# Reading a minibinder's interface with a flavodoxin-like protein

The starting design is an 86-residue minibinder with three helices, set against a bacterial flavodoxin-like domain-containing protein.

Target sequence: MKTAIIYATKHGCTEKCSYTLANELTKDPLLVNLETMKDIDFTQFDLLLLGGSIHAGMINKNLKKFIDKNLNQLIKKKVGLFLCCMEEGEKAQEQFNNAFPEELRNVAKAKGLFGGAFDFEKMNFFEKAIIKKIANIEESVSKIDYKSISSFASEINQIKE

Starting design: SELSEPFAEILPVLPRLPNFPEQLARTYAESLPEAREAIGREVRERARREGLTPEEAQRVFDEAWAAAQKLAAEQFALIGRLARAM

Here is the predicted structure of the unmutated complex.
Amino acid sequence: MKTAIIYATKHGCTEKCSYTLANELTKDPLLVNLETMKDIDFTQFDLLLLGGSIHAGMINKNLKKFIDKNLNQLIKKKVGLFLCCMEEGEKAQEQFNNAFPEELRNVAKAKGLFGGAFDFEKMNFFEKAIIKKIANIEESVSKIDYKSISSFASEINQIKE
Amino acid sequence: SELSEPFAEILPVLPRLPNFPEQLARTYAESLPEAREAIGREVRERARREGLTPEEAQRVFDEAWAAAQKLAAEQFALIGRLARAM
């Protein structure tokens, strides 16, 4: 079963989560970052694992654009959906539901909330000032939920050919 | 200007902090002089490293400071709008 992990990030934790997921899959997936690879022929893959982060209340623009453009094809494939976000519990679920269209969520073979991380050093001066002065944080934070990644991988590994 | 990806990932949790609009306004006011000072330090380090004349160093500073003021105004306004929408 040919598998791809299609994600979108420049400096976020979604890439780390995607590689962590890939290492737990029984098939060796192709990893595709939509920030660097604009034209992907995904028709060759039987299973697509789609993942991103929330940017200003919305999923990454390139991931959203990919999903919207290809929705009719994606709902006919085996798909898994994952989201990286700093929100927890009910709010994280709300972000997941807003990130992926209902049609895609309804057909997904696995759905995951992988937690989040941010790299403080990749922020600009004013963003750092906000985090330091308002949230009292002066360093990178990782709340990646590796147990959730492993559970998602287990569900994917159980999919029949 | 757009927000950096790392900041956009934590932004949704920030408005829940107490008095976020007031804290945002205070941070804007406090961070501008801090940015100016940091730019000054960076320009002096670059001038030493690259052998910039005082006139070249002043131009580099003026450009960086103007860009910082513009970025701050745009980003703090955007963050305020997004926080109200959440």

Binder helix 1 lies among target loops bearing H11, H55, M86 and D119. Helices 2 and 3 meet the target helix running from F125 to A135, with several side chains gathered around target F126.

All structures and outcomes here are computed, with binding effects predicted from modelled interfaces rather than measured. Each variant is compared with its parent, the best design so far, and every mutation is in the binder.

## Helix 1 among the target's loops

If we swap in E9->M, does the binder hold the target any differently?

Result: Yes, it is predicted to hold on better. Glutamate hydrogen-bonds to target S53. Methionine gives up that bond but reaches target C84, C85 and M86, whose largely nonpolar surface probably suits a flexible, uncharged chain. M9 is kept.

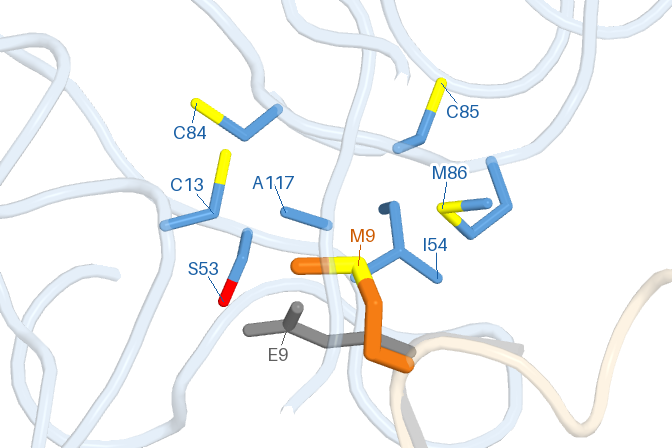
E9->M near target S53, C84, C85 and M86, with the old side chain gray, the new one orange and target residues blue. The close-ups each come from a single predicted structure, whose polar contacts are dashed; the text follows the consensus of the predictions, so the two can differ.

How does P6->E compare with the parent in affinity?

Result: It is predicted to outperform the parent. Like proline, glutamate rests against target F118, D119, K122 and M123, but it adds a hydrogen bond to the D119 backbone, a plausible source of the gain. E6 is carried forward.

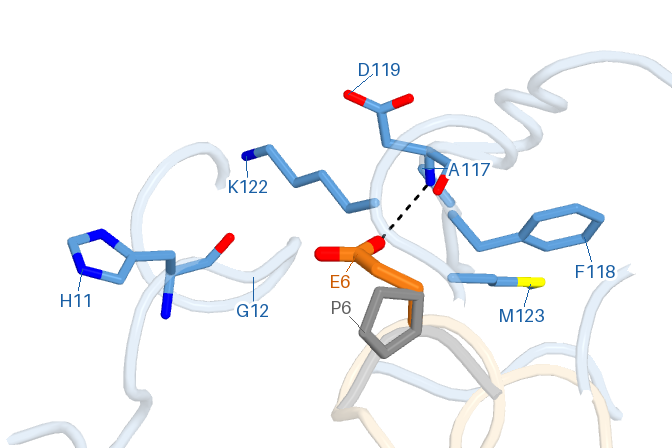
P6->E beside target F118, D119, K122 and M123.

What verdict would you give A8->Y?

Result: Favourable; predicted binding goes up. Alanine touches only target H55, whereas tyrosine also reaches A56. The broad ring probably covers loop surface that a methyl group leaves open. Y8 joins the parent.

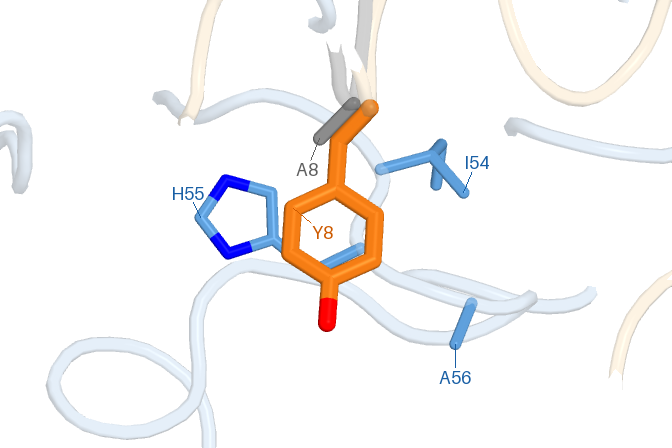
A8->Y with target H55 and A56.

## Target F126 and the front of helix 1

Does A72->I improve or worsen binding?

Result: It worsens predicted binding. Either side chain meets target F126, but with isoleucine, binder L32 loses that ring and binder E34 and A35 lose target F125. The branched bulk may push helix 2 away. A72 stays.

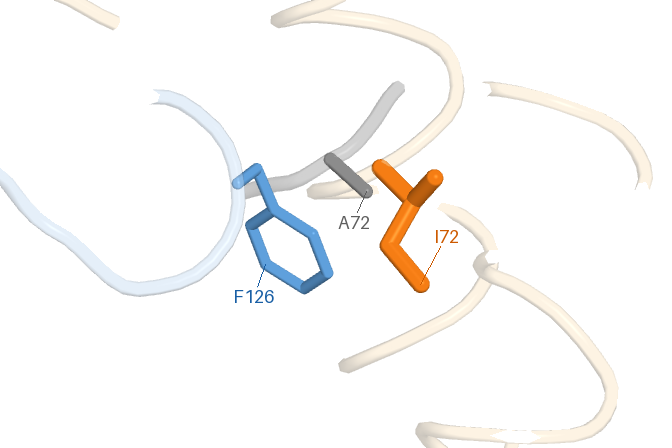
A72->I next to target F126.

In which direction does E6->K/A72->I push binding?

Result: Sharply downward, by prediction. The binder cannot be placed reliably, so there are no new contacts to read. A72->I alone does less harm, suggesting that lysine adds to the damage, perhaps by putting positive charge near target K122. Neither mutation is kept.

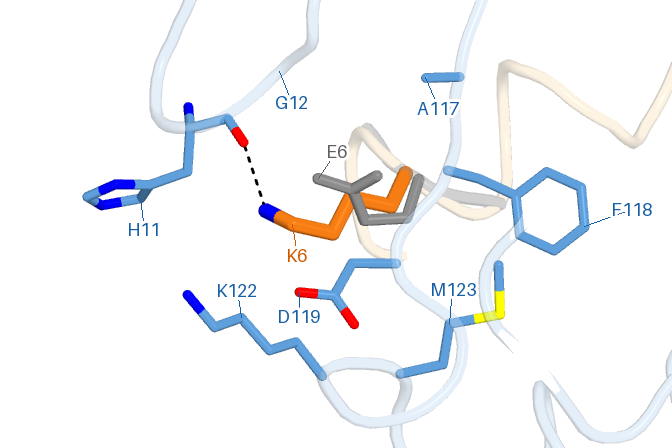
E6->K near target H11, D119 and K122.

Is binding preserved, improved or reduced following E6->M/F7->N?

Result: Predicted binding is greatly reduced. Methionine loses the bond to the target D119 backbone and the contact with K122. Asparagine, smaller and more polar than phenylalanine, loses target I130. Binder E5 also shifts from target T9 and K10 toward T14 and S53. Either mutation could be responsible, and both are dropped.

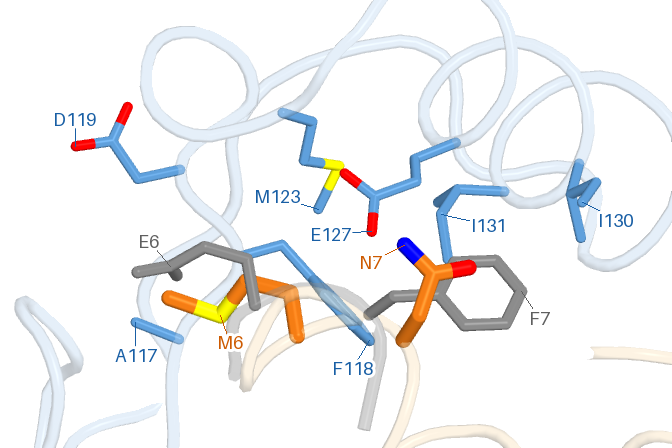
E6->M/F7->N with target D119, M123, E127, I130 and I131.

## Helices 2 and 3 along the target helix

Does swapping in T27->Q change the binder's hold?

Result: Not really; the predicted hold is as before. Threonine touches target A129, I130 and K133, while the longer glutamine meets K133 and I134. Binder E30 and E34 lose their salt bridges to target K133, so these may contribute little. T27 remains.

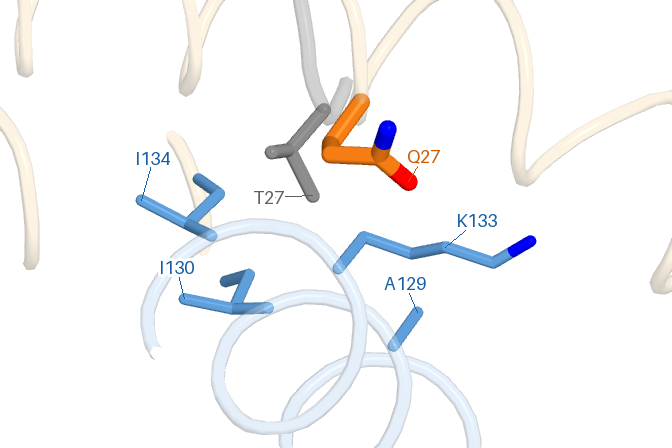
T27->Q among target A129, I130, K133 and I134.

How does L71->Q compare with the parent in affinity?

Result: It closely matches the parent in predicted affinity. Glutamine lies against target F126 as leucine does, suggesting that this position need not be strictly hydrophobic. The parent keeps L71.

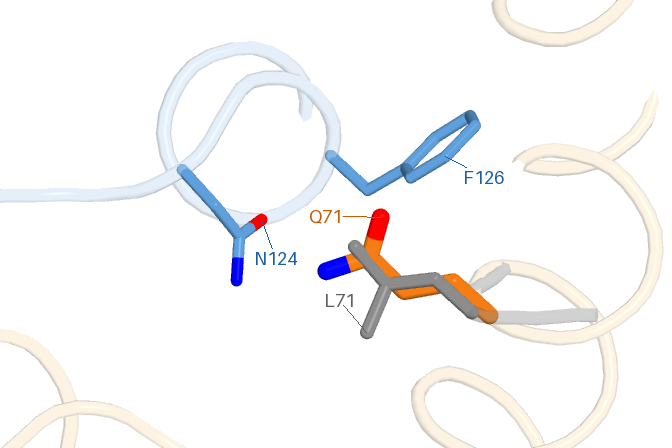
L71->Q beside target N124 and F126.

What is the verdict on L32->W?

Result: Unfavourable; predicted binding goes down. Tryptophan still touches target F126, and binder Y28 gains contact with target F126 and I130. However, binder A35 and A68 lose F126, and binder E34 loses its salt bridge. The large indole probably disturbs the fit around the target's ring. L32 stays.

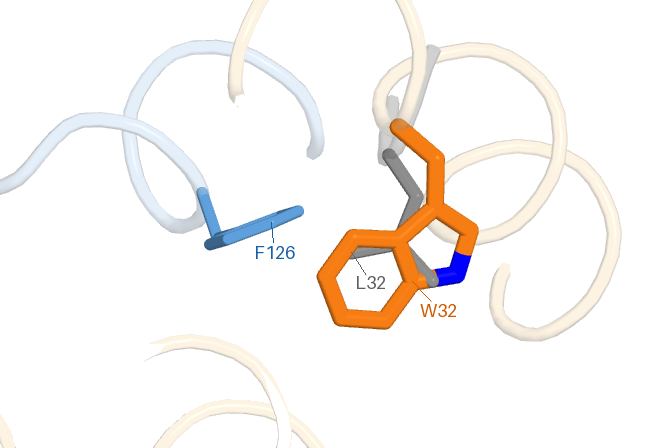
L32->W against target F126.

Can you tell whether V13->A/Q75->N improves or worsens binding?

Result: It improves predicted binding. Valine and alanine alike only graze target E87. Asparagine keeps glutamine's hydrogen bond to target N124, and binder L71 now touches N124 too. The shorter amide may let helix 3 settle closer, but neither mutation is tested alone, so the credit belongs to the pair. Both are carried forward.

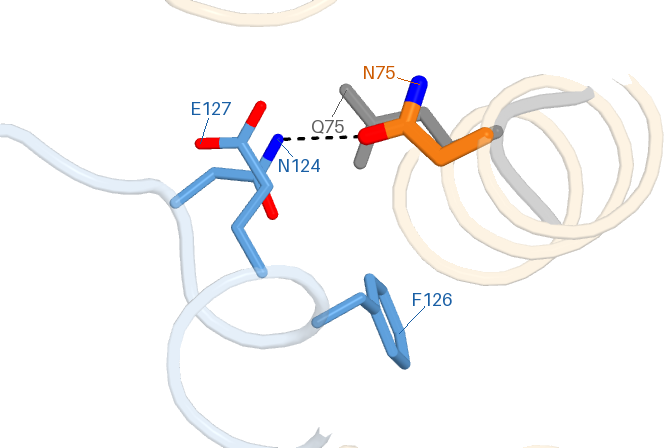
Q75->N near target N124, F126 and E127.

Which way does L32->F push binding?

Result: Nowhere; predicted binding stays put. Leucine touches target F126, while phenylalanine makes no lasting target contact. Together with the tryptophan variant, this suggests that the contact at position 32 matters less than leaving its neighbours undisturbed. L32 remains.

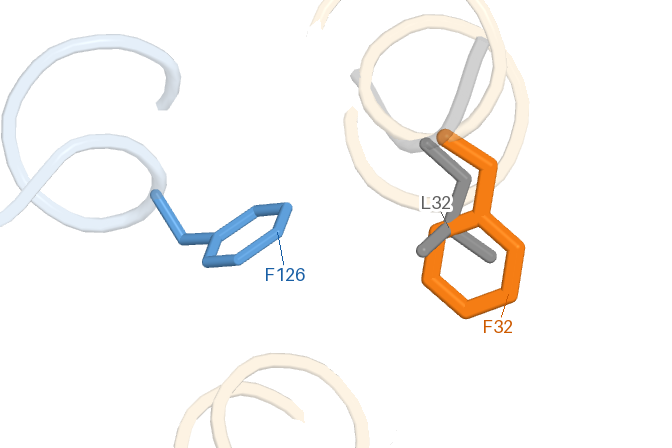
L32->F with target F126.

Following F20->L, is binding preserved, improved or reduced?

Result: Reduced, in the prediction. Leucine still meets target I134, but binder L14 loses target I131, and new contacts from binder M9 and I10 do not make up the difference. The larger ring may better support this hydrophobic patch. F20 stays.

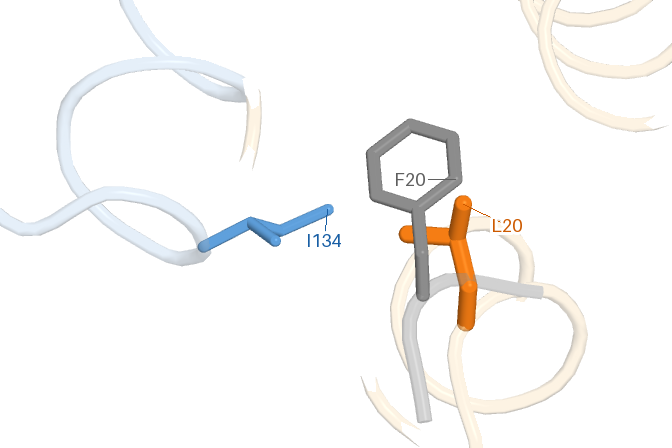
F20->L beside target I134.

## The binding face of helix 1 and the rim of helix 3

If we swap in M9->L, does the binder hold on any differently?

Result: Yes, it is predicted to lose some hold. Leucine keeps target M86 but misses C84 and C85, and binder E6 loses its bond to the target D119 backbone. Methionine's unbranched reach seems to matter as well as its nonpolar character. M9 is retained.

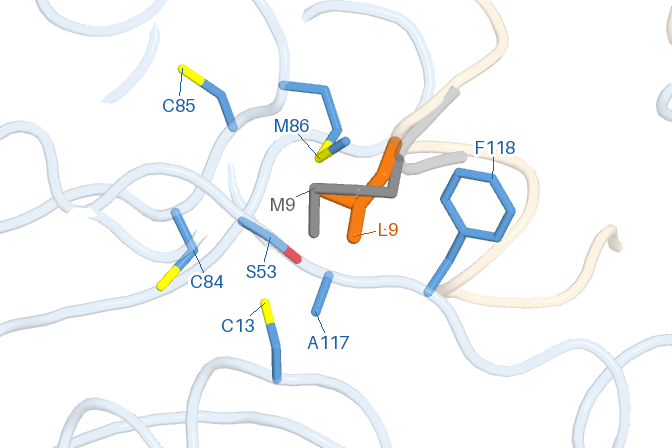
M9->L near target C84, C85 and M86.

How does the affinity of E6->Y/Y8->L compare with the parent's?

Result: It is predicted to fall far short. The parent's E6 now hydrogen-bonds to target H11 as well as the D119 backbone. Tyrosine bonds to the H11 backbone but loses the D119 bond and the M123 contact. L8 keeps target H55 but trades packing against A56 for a backbone hydrogen bond. Binder P12 and L14 also lose contacts, suggesting that helix 1 shifts. The blame cannot be divided, and neither mutation is kept.

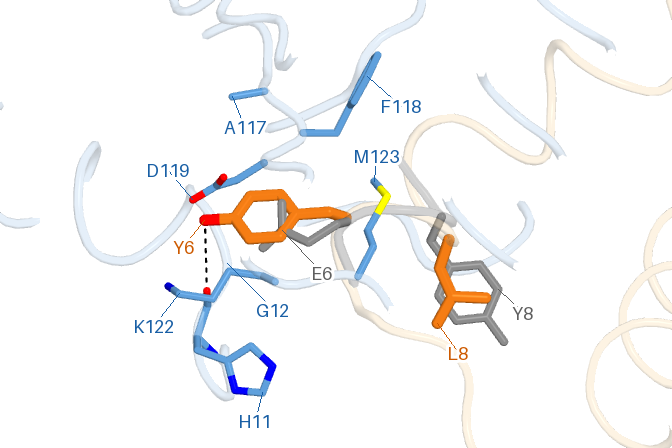
E6->Y/Y8->L, showing target H11, G12, F118, D119 and K122.

What verdict does F7->M/M9->E earn?

Result: Strongly unfavourable; predicted binding drops steeply. M7 keeps phenylalanine's contacts with target E127, I130 and I131 and adds M123. E9 only brushes target C84, M86 and nearby residues, and binder E6, P12 and L14 each lose a contact. The earlier E9->M result makes the returning charge a likely contributor, though F7->M may also cost something. Both are discarded.

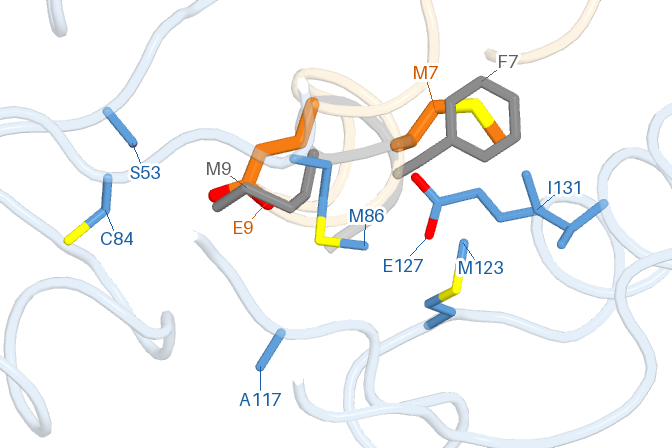
F7->M/M9->E with target C84, M86, M123, E127 and I131.

Does F7->N/L71->T improve or worsen binding?

Result: It greatly worsens predicted binding, and no dependable bound arrangement emerges. In the parent, F7 covers target I130 and I131, while L71 touches target N124 and F126. F7->N is suspect because it also appears in another poor variant and position 71 tolerates glutamine, but neither mutation here is isolated. The parent stands.

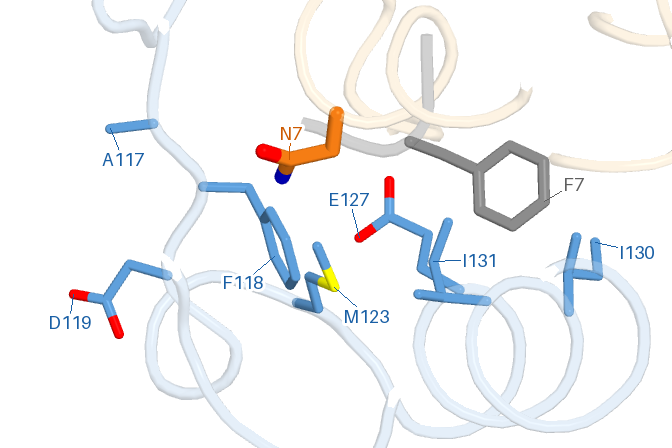
F7->N near target E127, I130 and I131.

In which direction does L71->M move binding?

Result: Neither way; predicted binding is about level. Methionine touches target N124 and F126 just as leucine does. As with glutamine, a chain of similar size seems to serve equally well. L71 stays.

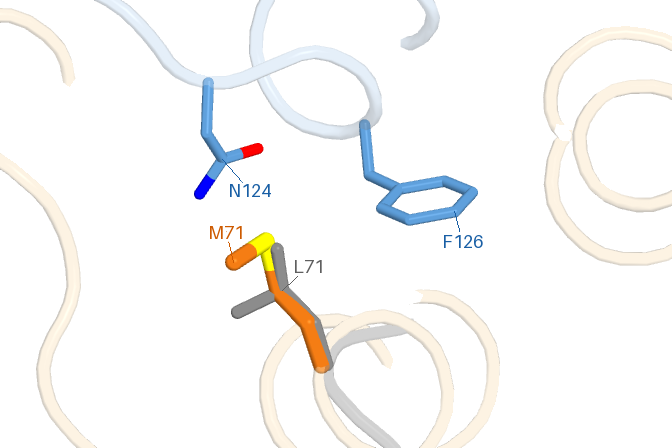
L71->M alongside target N124 and F126.

## What this target wants

The best design carries P6->E/A8->Y/E9->M/V13->A/Q75->N. It is predicted to bind far better than the start, with a confidently modelled interface.

Final design: SELSEEFYMILPALPRLPNFPEQLARTYAESLPEAREAIGREVRERARREGLTPEEAQRVFDEAWAAAQKLAAENFALIGRLARAM

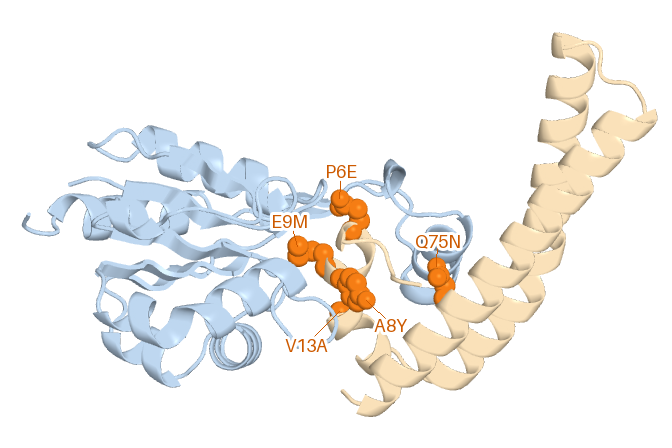
The whole final complex, with the target pale blue, the binder pale orange and side chains that differ from the start as orange spheres.

On binder helix 1, the predictions favour glutamate at 6 to hydrogen-bond with target H11 and the D119 backbone, tyrosine at 8 over target H55 and A56, and methionine at 9 reaching target C84, C85 and M86. They also support keeping phenylalanine at 7 against target I130 and I131, although that evidence comes only from paired mutations.

Along the target helix, they favour phenylalanine at 20 against target I134 and a small alanine at 72 beside target F126. Asparagine at 75, bonded to target N124, is favoured together with alanine at 13. Positions 27 and 71 accept the similar-sized or slightly longer chains tried singly, and the salt bridges to target K133 appear dispensable.

The predictions argue against crowding target F126 with isoleucine at 72 or tryptophan at 32, placing charge or a branched leucine at 9, and shrinking F20 to leucine. Replacing E6 or F7 also looks risky, since every paired variant that does so is predicted to bind far worse.